# Design review: a minibinder against a DUF4412 domain-containing protein

The target, a DUF4412 domain-containing protein from Flavobacteriia (possibly a single domain of it): MRYFLLALLLSLFITSGFSQNKGSFSGELTYEIERVDKKDTVRSFMIIYAKDSLLRVVNFNSITGKQELIKHLRLNRSYLLVESDQQNFAVRTNEHLIIDTLENYSFKKQKGTRKIAEIKVKKLRVKHKEISEDLTFYYTKSISSKYANIYKNLPGLPLLFYVPTADGLLKYTLKELKNNNPPLDLFMIPQGYEIISFEEFKNKFLNPSEQENKK

The starting binder, 68 residues long: MSKTFKKFRKKLRELIELIEKMPNGKIKKRLLIFLAIVMMMERFFGIDPKELDKLLEEILDFLEKLKK

The two are predicted to dock like this:
Amino acid sequence: MRYFLLALLLSLFITSGFSQNKGSFSGELTYEIERVDKKDTVRSFMIIYAKDSLLRVVNFNSITGKQELIKHLRLNRSYLLVESDQQNFAVRTNEHLIIDTLENYSFKKQKGTRKIAEIKVKKLRVKHKEISEDLTFYYTKSISSKYANIYKNLPGLPLLFYVPTADGLLKYTLKELKNNNPPLDLFMIPQGYEIISFEEFKNKFLNPSEQENKK
Amino acid sequence: MSKTFKKFRKKLRELIELIEKMPNGKIKKRLLIFLAIVMMMERFFGIDPKELDKLLEEILDFLEKLKK
């Protein structure tokens, strides 16, 4: 409690005095993930580590384990970390396959404020092509939306938002924000990982059986 | 939930069931890894549902060719 109140006060003071840094952020964002249309006991989290233009996104599910993505925003590159028995890979994702465009959603600012994770947030009404009903998001202007893993065109970082997925509608809620300076090594591809393009990985996947089945 | 995602979810479930019936080995492992990557791209990147559907159809077509 005491640390959280102090962190909140520092955040408010920093945002009022330093928001002109154009949304440069270094720290950690921890989101809890819930399924909206189906209740279960599975706990899911997303942690975003940020260092200015470098991101490491960690998605943790108590059943499926840890999934990690390294993003280099200035180079517009992303690496999905894949572990296997014989070789680990950093799979470079193809940007044109991954779209967070205005064509998929629109939004309108609404009156009203509240607090999420002790941070004052503003209200958005969001329409998404894949969601039949309007949804309420909450965001802060003190951190750029570029630090959101998706919804990069919002007027600020979303602290409560929804994502339509194959698992259903997922609700993300920020539980913790840490203003710190994660070490640079966290944003580098780990030693022993082979960098491979997504297309090369896909092609190997779709043609492994003929050669490998010949035992 | 949107019709697009319900269709995608059905395909995903069918694909998982087909892969789980395969004998354990390198091919099954690689298919499960690739499927995990497709699911992570959906969650991390918000990939276009049409591109997700296309990727799943490629896997299904590959599995059907394996049976023949």

In the starting complex, the second of the binder's three helices lies across target strands bearing Val57, Leu69, Leu80 and Val82, and against a helical stretch bearing Phe198, Phe201 and Phe205. Target loops around this hydrophobic surface present Asp85, Glu130 and the segment from Pro164 to Asp167. The binder's first helix reaches Glu130 and that segment, while its third passes target Lys202 and Leu206.

All structures and binding outcomes here are computational predictions, with no assay behind them. Each step mutates the working design, meaning the best sequence up to that point.

## 1. E51S

Binder Glu51, in the third helix, only grazes target Leu97. The variant is predicted to associate with the target about as readily as the working design, so the mutation is not kept. Ser51 has no stable contact, and binder Phe8 and Arg9 lose their packing and hydrogen bond, respectively, to target Ala166. The glutamate probably contributes little from its peripheral position.

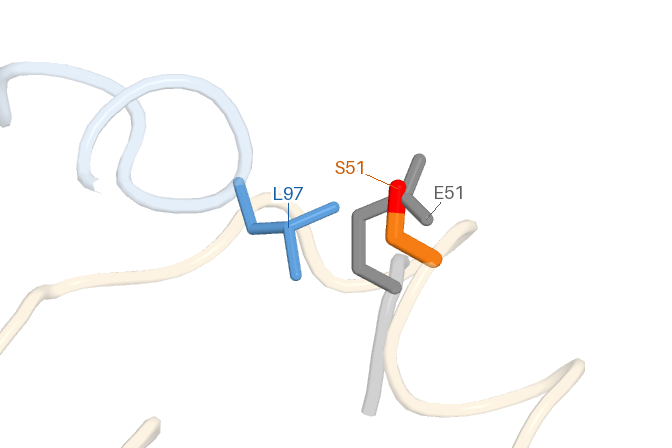
E51S near target Leu97, with the old side chain in gray, the new one in orange and target residues in blue. These views use one predicted model apiece and draw its polar contacts as dashes; the text goes by what most predictions agree on, which may be fewer bonds.

## 2. E42H

Binder Glu42, in the second helix, rests against target Thr165 and Ala166 and hydrogen-bonds to the Ala166 backbone. The variant is expected to keep roughly the same affinity, and Glu42 stays. His42 retains the Thr165 contact and the backbone hydrogen bond, which suggests that this loop does not need an acidic partner here.

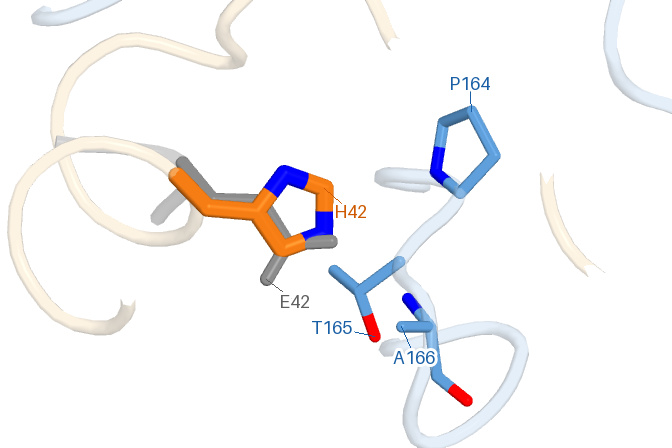
E42H beside target Pro164, Thr165 and Ala166.

## 3. F5E

Binder Phe5, in the first helix, lies against target Glu130, Pro164 and Thr165. F5E leaves modelled binding much as it is and is set aside. Glu5 gives up that packing and brings its negative charge close to Glu130. Meanwhile, binder Arg9 gains a salt bridge to Glu130, and binder Gly46 a backbone hydrogen bond to target Ile99. These gains may offset the losses.

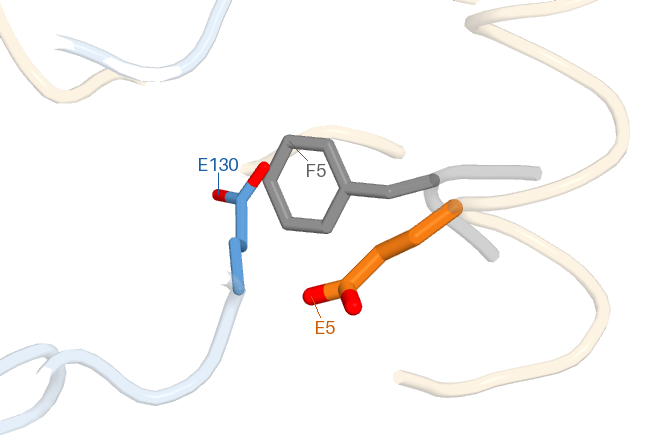
F5E beside target Glu130, with the old binder superimposed on the new pose.

## 4. L66F

Binder Leu66, near the end of the third helix, has no lasting contact with the target. In the prediction, L66F appears neutral, and it is not adopted. Phe66 does reach target Pro208, but a contact at the edge of the site may bury too little surface to matter.

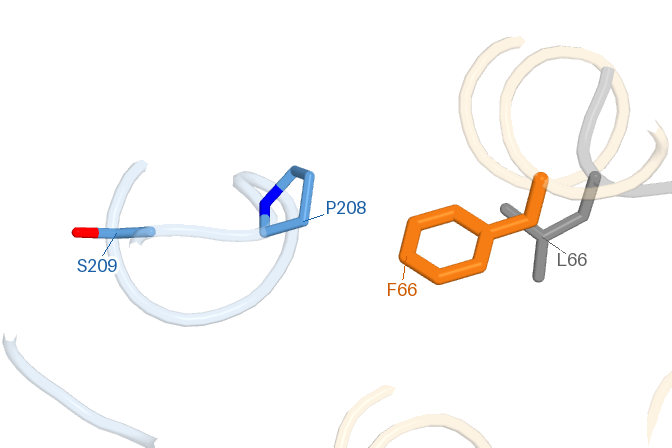
L66F with target Pro208 and Ser209.

## 5. F45T

Binder Phe45, at the end of the second helix, sits against target Leu69, Thr93 and Ile98. Introducing F45T leaves predicted affinity about unchanged, and Phe45 remains. The shorter Thr45 only brushes target Thr93, Ile98 and Asn149. The contacts do not explain why losing the ring's packing costs so little.

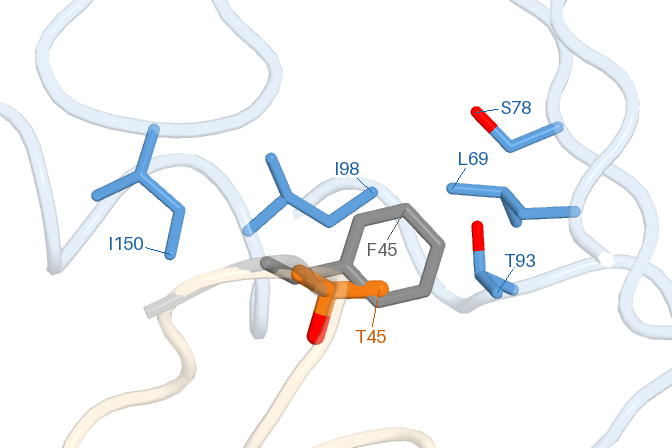
F45T among target Leu69, Ser78, Thr93, Ile98 and Ile150.

## 6. M40S

Binder Met40, in the second helix, contacts target Gln67 and Leu80. The variant is modelled to associate about as readily as the working design and is not taken forward. Ser40 still touches Leu80 and now hydrogen-bonds to Gln67, so a polar interaction plausibly makes up for the smaller hydrophobic surface.

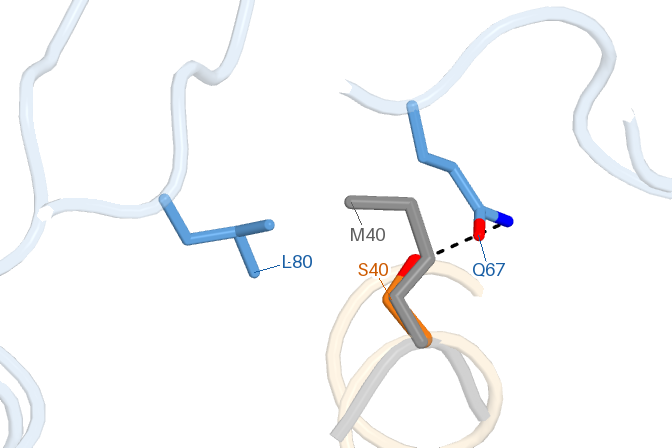
M40S with target Gln67 and Leu80.

## 7. E42A

This mutation trims binder Glu42, which meets target Thr165 and Ala166, to a methyl group. The variant is predicted to hold about the same affinity, so the working design stands. Ala42 barely reaches either residue and loses the hydrogen bond to the Ala166 backbone. Together with E42H, this suggests that neither the charge nor that bond is essential.

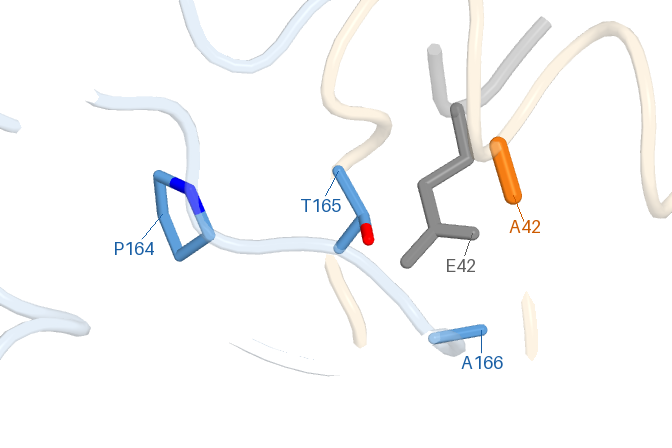
E42A beside target Pro164, Thr165 and Ala166.

## 8. T4V

Binder Thr4, in the first helix, makes glancing contact with target Glu130. T4V has no clear effect on computed binding and is dropped. Val4 touches Glu130 just as lightly. Exchanging a hydroxyl for a methyl probably matters little where the side chain is so weakly engaged.

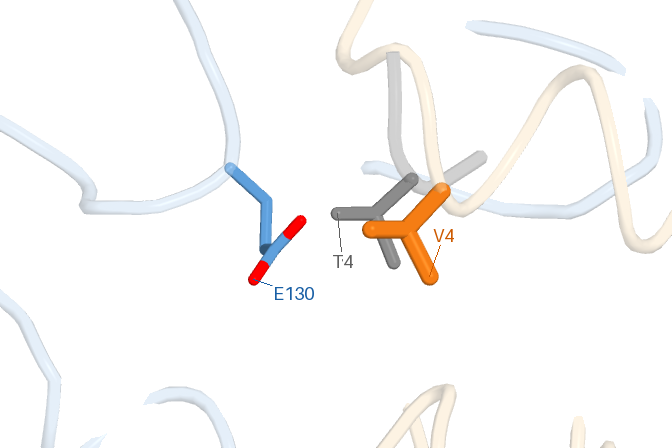
T4V near target Glu130.

## 9. K29R

Binder Lys29, in the second helix, forms a salt bridge with target Asp85. The mutation appears neutral for predicted binding, and lysine is retained. Arg29 makes the same bridge, so one positive side chain seems simply to stand in for the other.

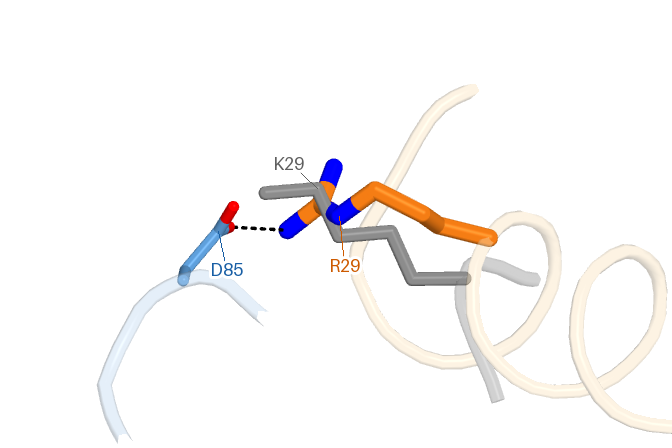
K29R with target Asp85.

## 10. F62L

Binder Phe62, in the third helix, leans on target Leu206 and Pro208. Putting leucine here leaves expected affinity essentially unchanged, and Phe62 stays. Leu62 keeps the Leu206 contact but loses Pro208. As with L66F, the inference is that touching Pro208 counts for little.

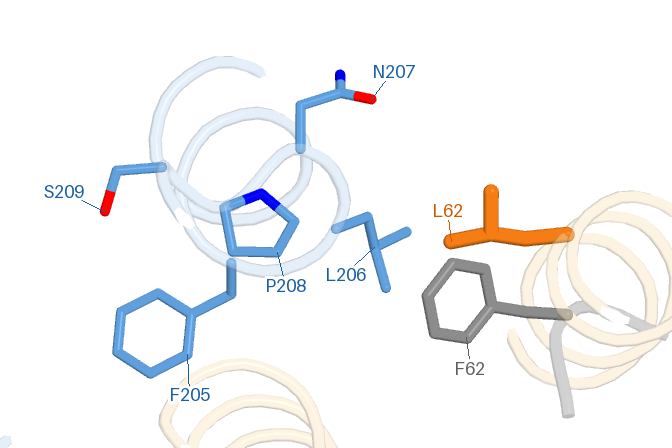
F62L along target Phe205, Leu206, Asn207, Pro208 and Ser209.

## 11. T4H

Binder Thr4, which skims target Glu130, now becomes a larger polar ring. This variant is predicted to associate about as readily as the working design and is not kept. His4 finds no consistent partner on the target. Both substitutions at this position point to a marginal role in the interface.

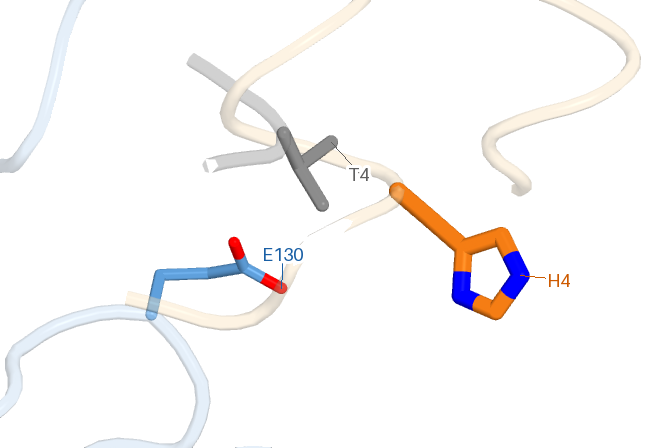
T4H near target Glu130.

## 12. K29I

Binder Lys29, the salt-bridge partner of target Asp85, is replaced by a branched hydrophobic residue. The variant is expected to retain about the same affinity, and the working design is unchanged. Ile29 loses the bridge and makes no stable contact in its place. The ion pair may be worth little, as is common where water competes for both charges.

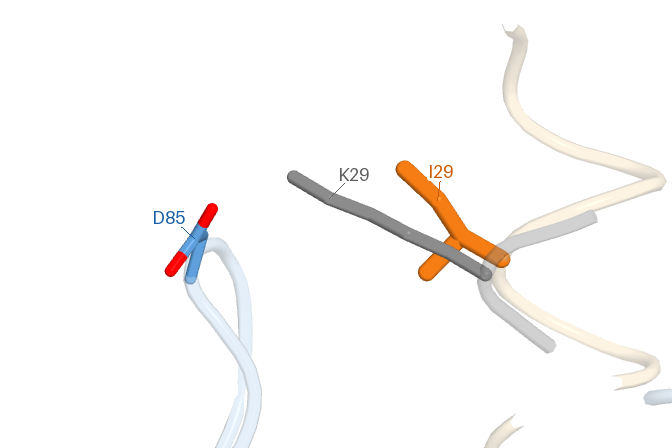
K29I with target Asp85.

## 13. I27H

Binder Ile27, early in the second helix, has no persistent target contact. I27H leaves modelled binding about where it is, so the working design is still the starting sequence. His27 does not engage the target either, and no contacts change elsewhere, which probably accounts for the result.

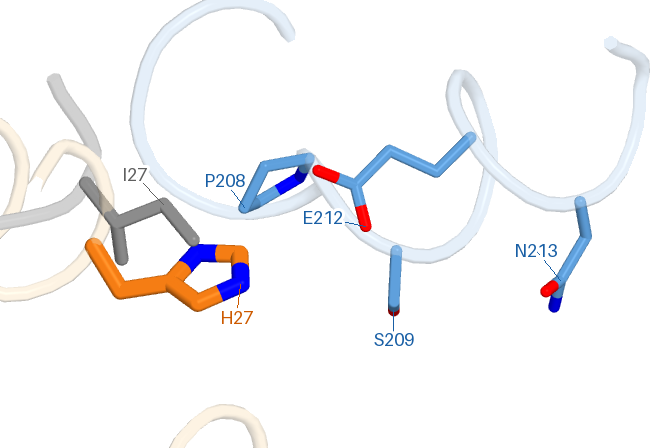
I27H with target Pro208, Ser209, Glu212 and Asn213.

## 14. M39R

Binder Met39, in the second helix, makes no sustained contact with the target. M39R appears to boost predicted binding and enters the working design. Arg39 forms a salt bridge with target Asp167, which already pairs with binder Arg43. Nearby, binder Phe44 gains packing against target Glu68 and Leu80 and loses it against Asn149.

The likely benefit is that a long, positive side chain turns an unused position into another partner for the acidic loop residue. The shift around Phe44 is a weaker explanation, since it also accompanies the neutral L66F.

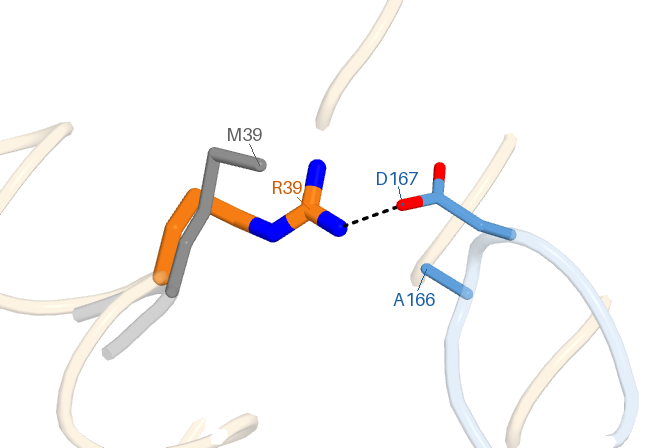
M39R beside target Ala166 and Asp167.

## 15. F44Q

Binder Phe44, in the second helix, nestles among target Val57, Asn59, Gln67, Glu68, Leu69 and Leu80, while its backbone hydrogen-bonds to target Asn149. Introducing F44Q decreases predicted affinity, so the working design keeps Phe44.

Gln44 hydrogen-bonds to Asn59 and Asn149 and rests against the latter, but the broad contact with the strands is gone. Binder Ile33 also loses target Phe201, and binder Phe45 loses target Ser78. The new hydrogen bonds apparently cannot repay the loss of a large ring covering nonpolar surface.

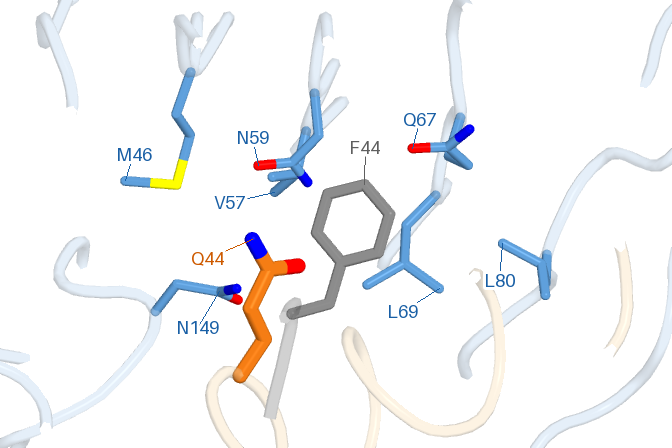
F44Q among target Met46, Val57, Asn59, Gln67, Leu69, Leu80 and Asn149.

## 16. F5M

In the working design, binder Phe5 still contacts target Glu130, Pro164 and Thr165. The F5M variant is predicted to associate more readily, and the mutation is carried forward with M39R. Met5 holds on to Pro164 and Thr165 but no longer presses on Glu130, and a backbone hydrogen bond between binder Ser2 and Glu130 disappears.

A flexible hydrophobic chain may fit this loop better than a rigid ring. That would be consistent with glutamate, which loses the loop packing, bringing no gain in step 3, though the contacts alone do not settle the reason.

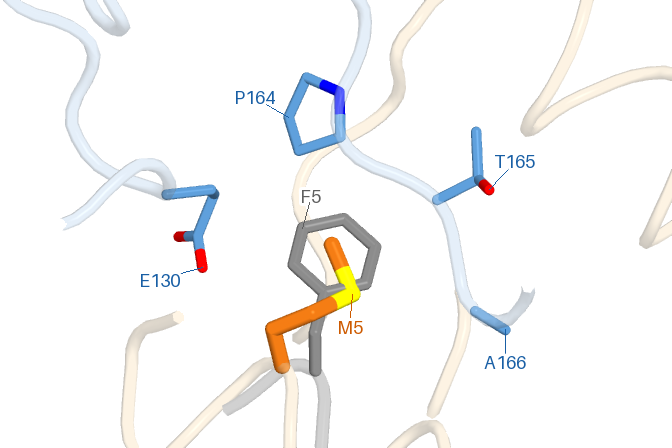
F5M with target Glu130, Pro164, Thr165 and Ala166.

## 17. F45Y

Binder Phe45 now lies against target Leu69, Ser78, Leu80 and Thr93. The F45Y variant is expected to gain affinity, and it becomes the working design. Tyr45 preserves all of that packing, adds target Ile98 and hydrogen-bonds to Thr93. Elsewhere, binder Phe62 gains contact with target Asn207, and binder Ile33 loses target Phe205.

Tyrosine probably suits this mixed patch because its ring covers the leucines while its hydroxyl reaches a polar partner. Threonine, neutral in step 5, also has a hydroxyl but seems too short to place it there.

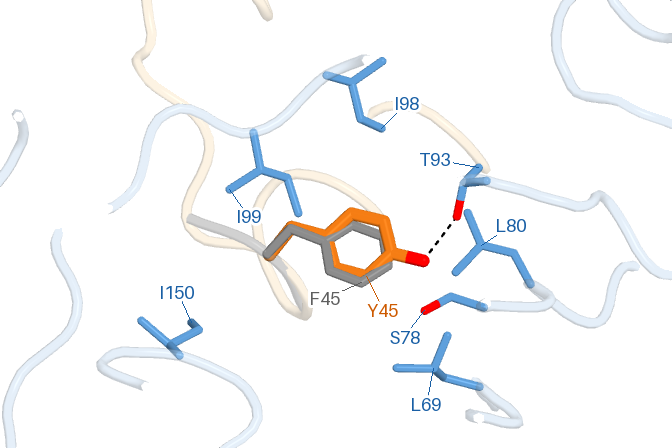
F45Y among target Leu69, Ser78, Leu80, Thr93, Ile98, Ile99 and Ile150.

## The final design

The best design overall is M39R+F5M+F45Y, which is predicted to bind far better than the starting binder.

Its sequence: MSKTMKKFRKKLRELIELIEKMPNGKIKKRLLIFLAIVRMMERFYGIDPKELDKLLEEILDFLEKLKK

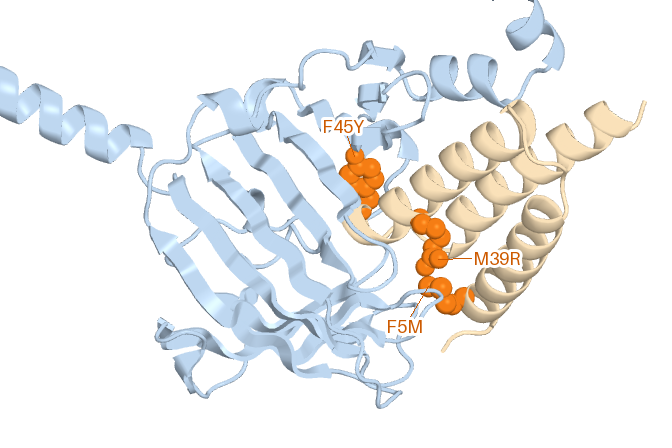
The whole final complex, with the target in pale blue, the binder in pale orange and the side chains changed by M39R+F5M+F45Y as orange spheres.

## What this target wants from a binder

The predictions favor a hydrophobic helix face laid across the target's strands. Binder position 44 is best served, of the residues tried, by an aromatic ring against target Val57, Leu69 and Leu80, and position 45 by a tyrosine that both packs and hydrogen-bonds to target Thr93. Binder Ile33, Phe34, Ile37 and Met41 extend this face toward target Phe198 and Phe201, although no step tests them.

Around that core, the predictions favor arginine at binder position 39, joining Arg43 at target Asp167, and methionine at position 5, against target Pro164 and Thr165. Binder positions 4, 27, 29, 40, 42, 51, 62 and 66 tolerate the individual substitutions tried without clear benefit, so an added or lost contact need not change modelled affinity. The change to avoid, on these predictions, is trading the aromatic packing of binder Phe44 for a polar side chain such as glutamine, even one that makes new hydrogen bonds.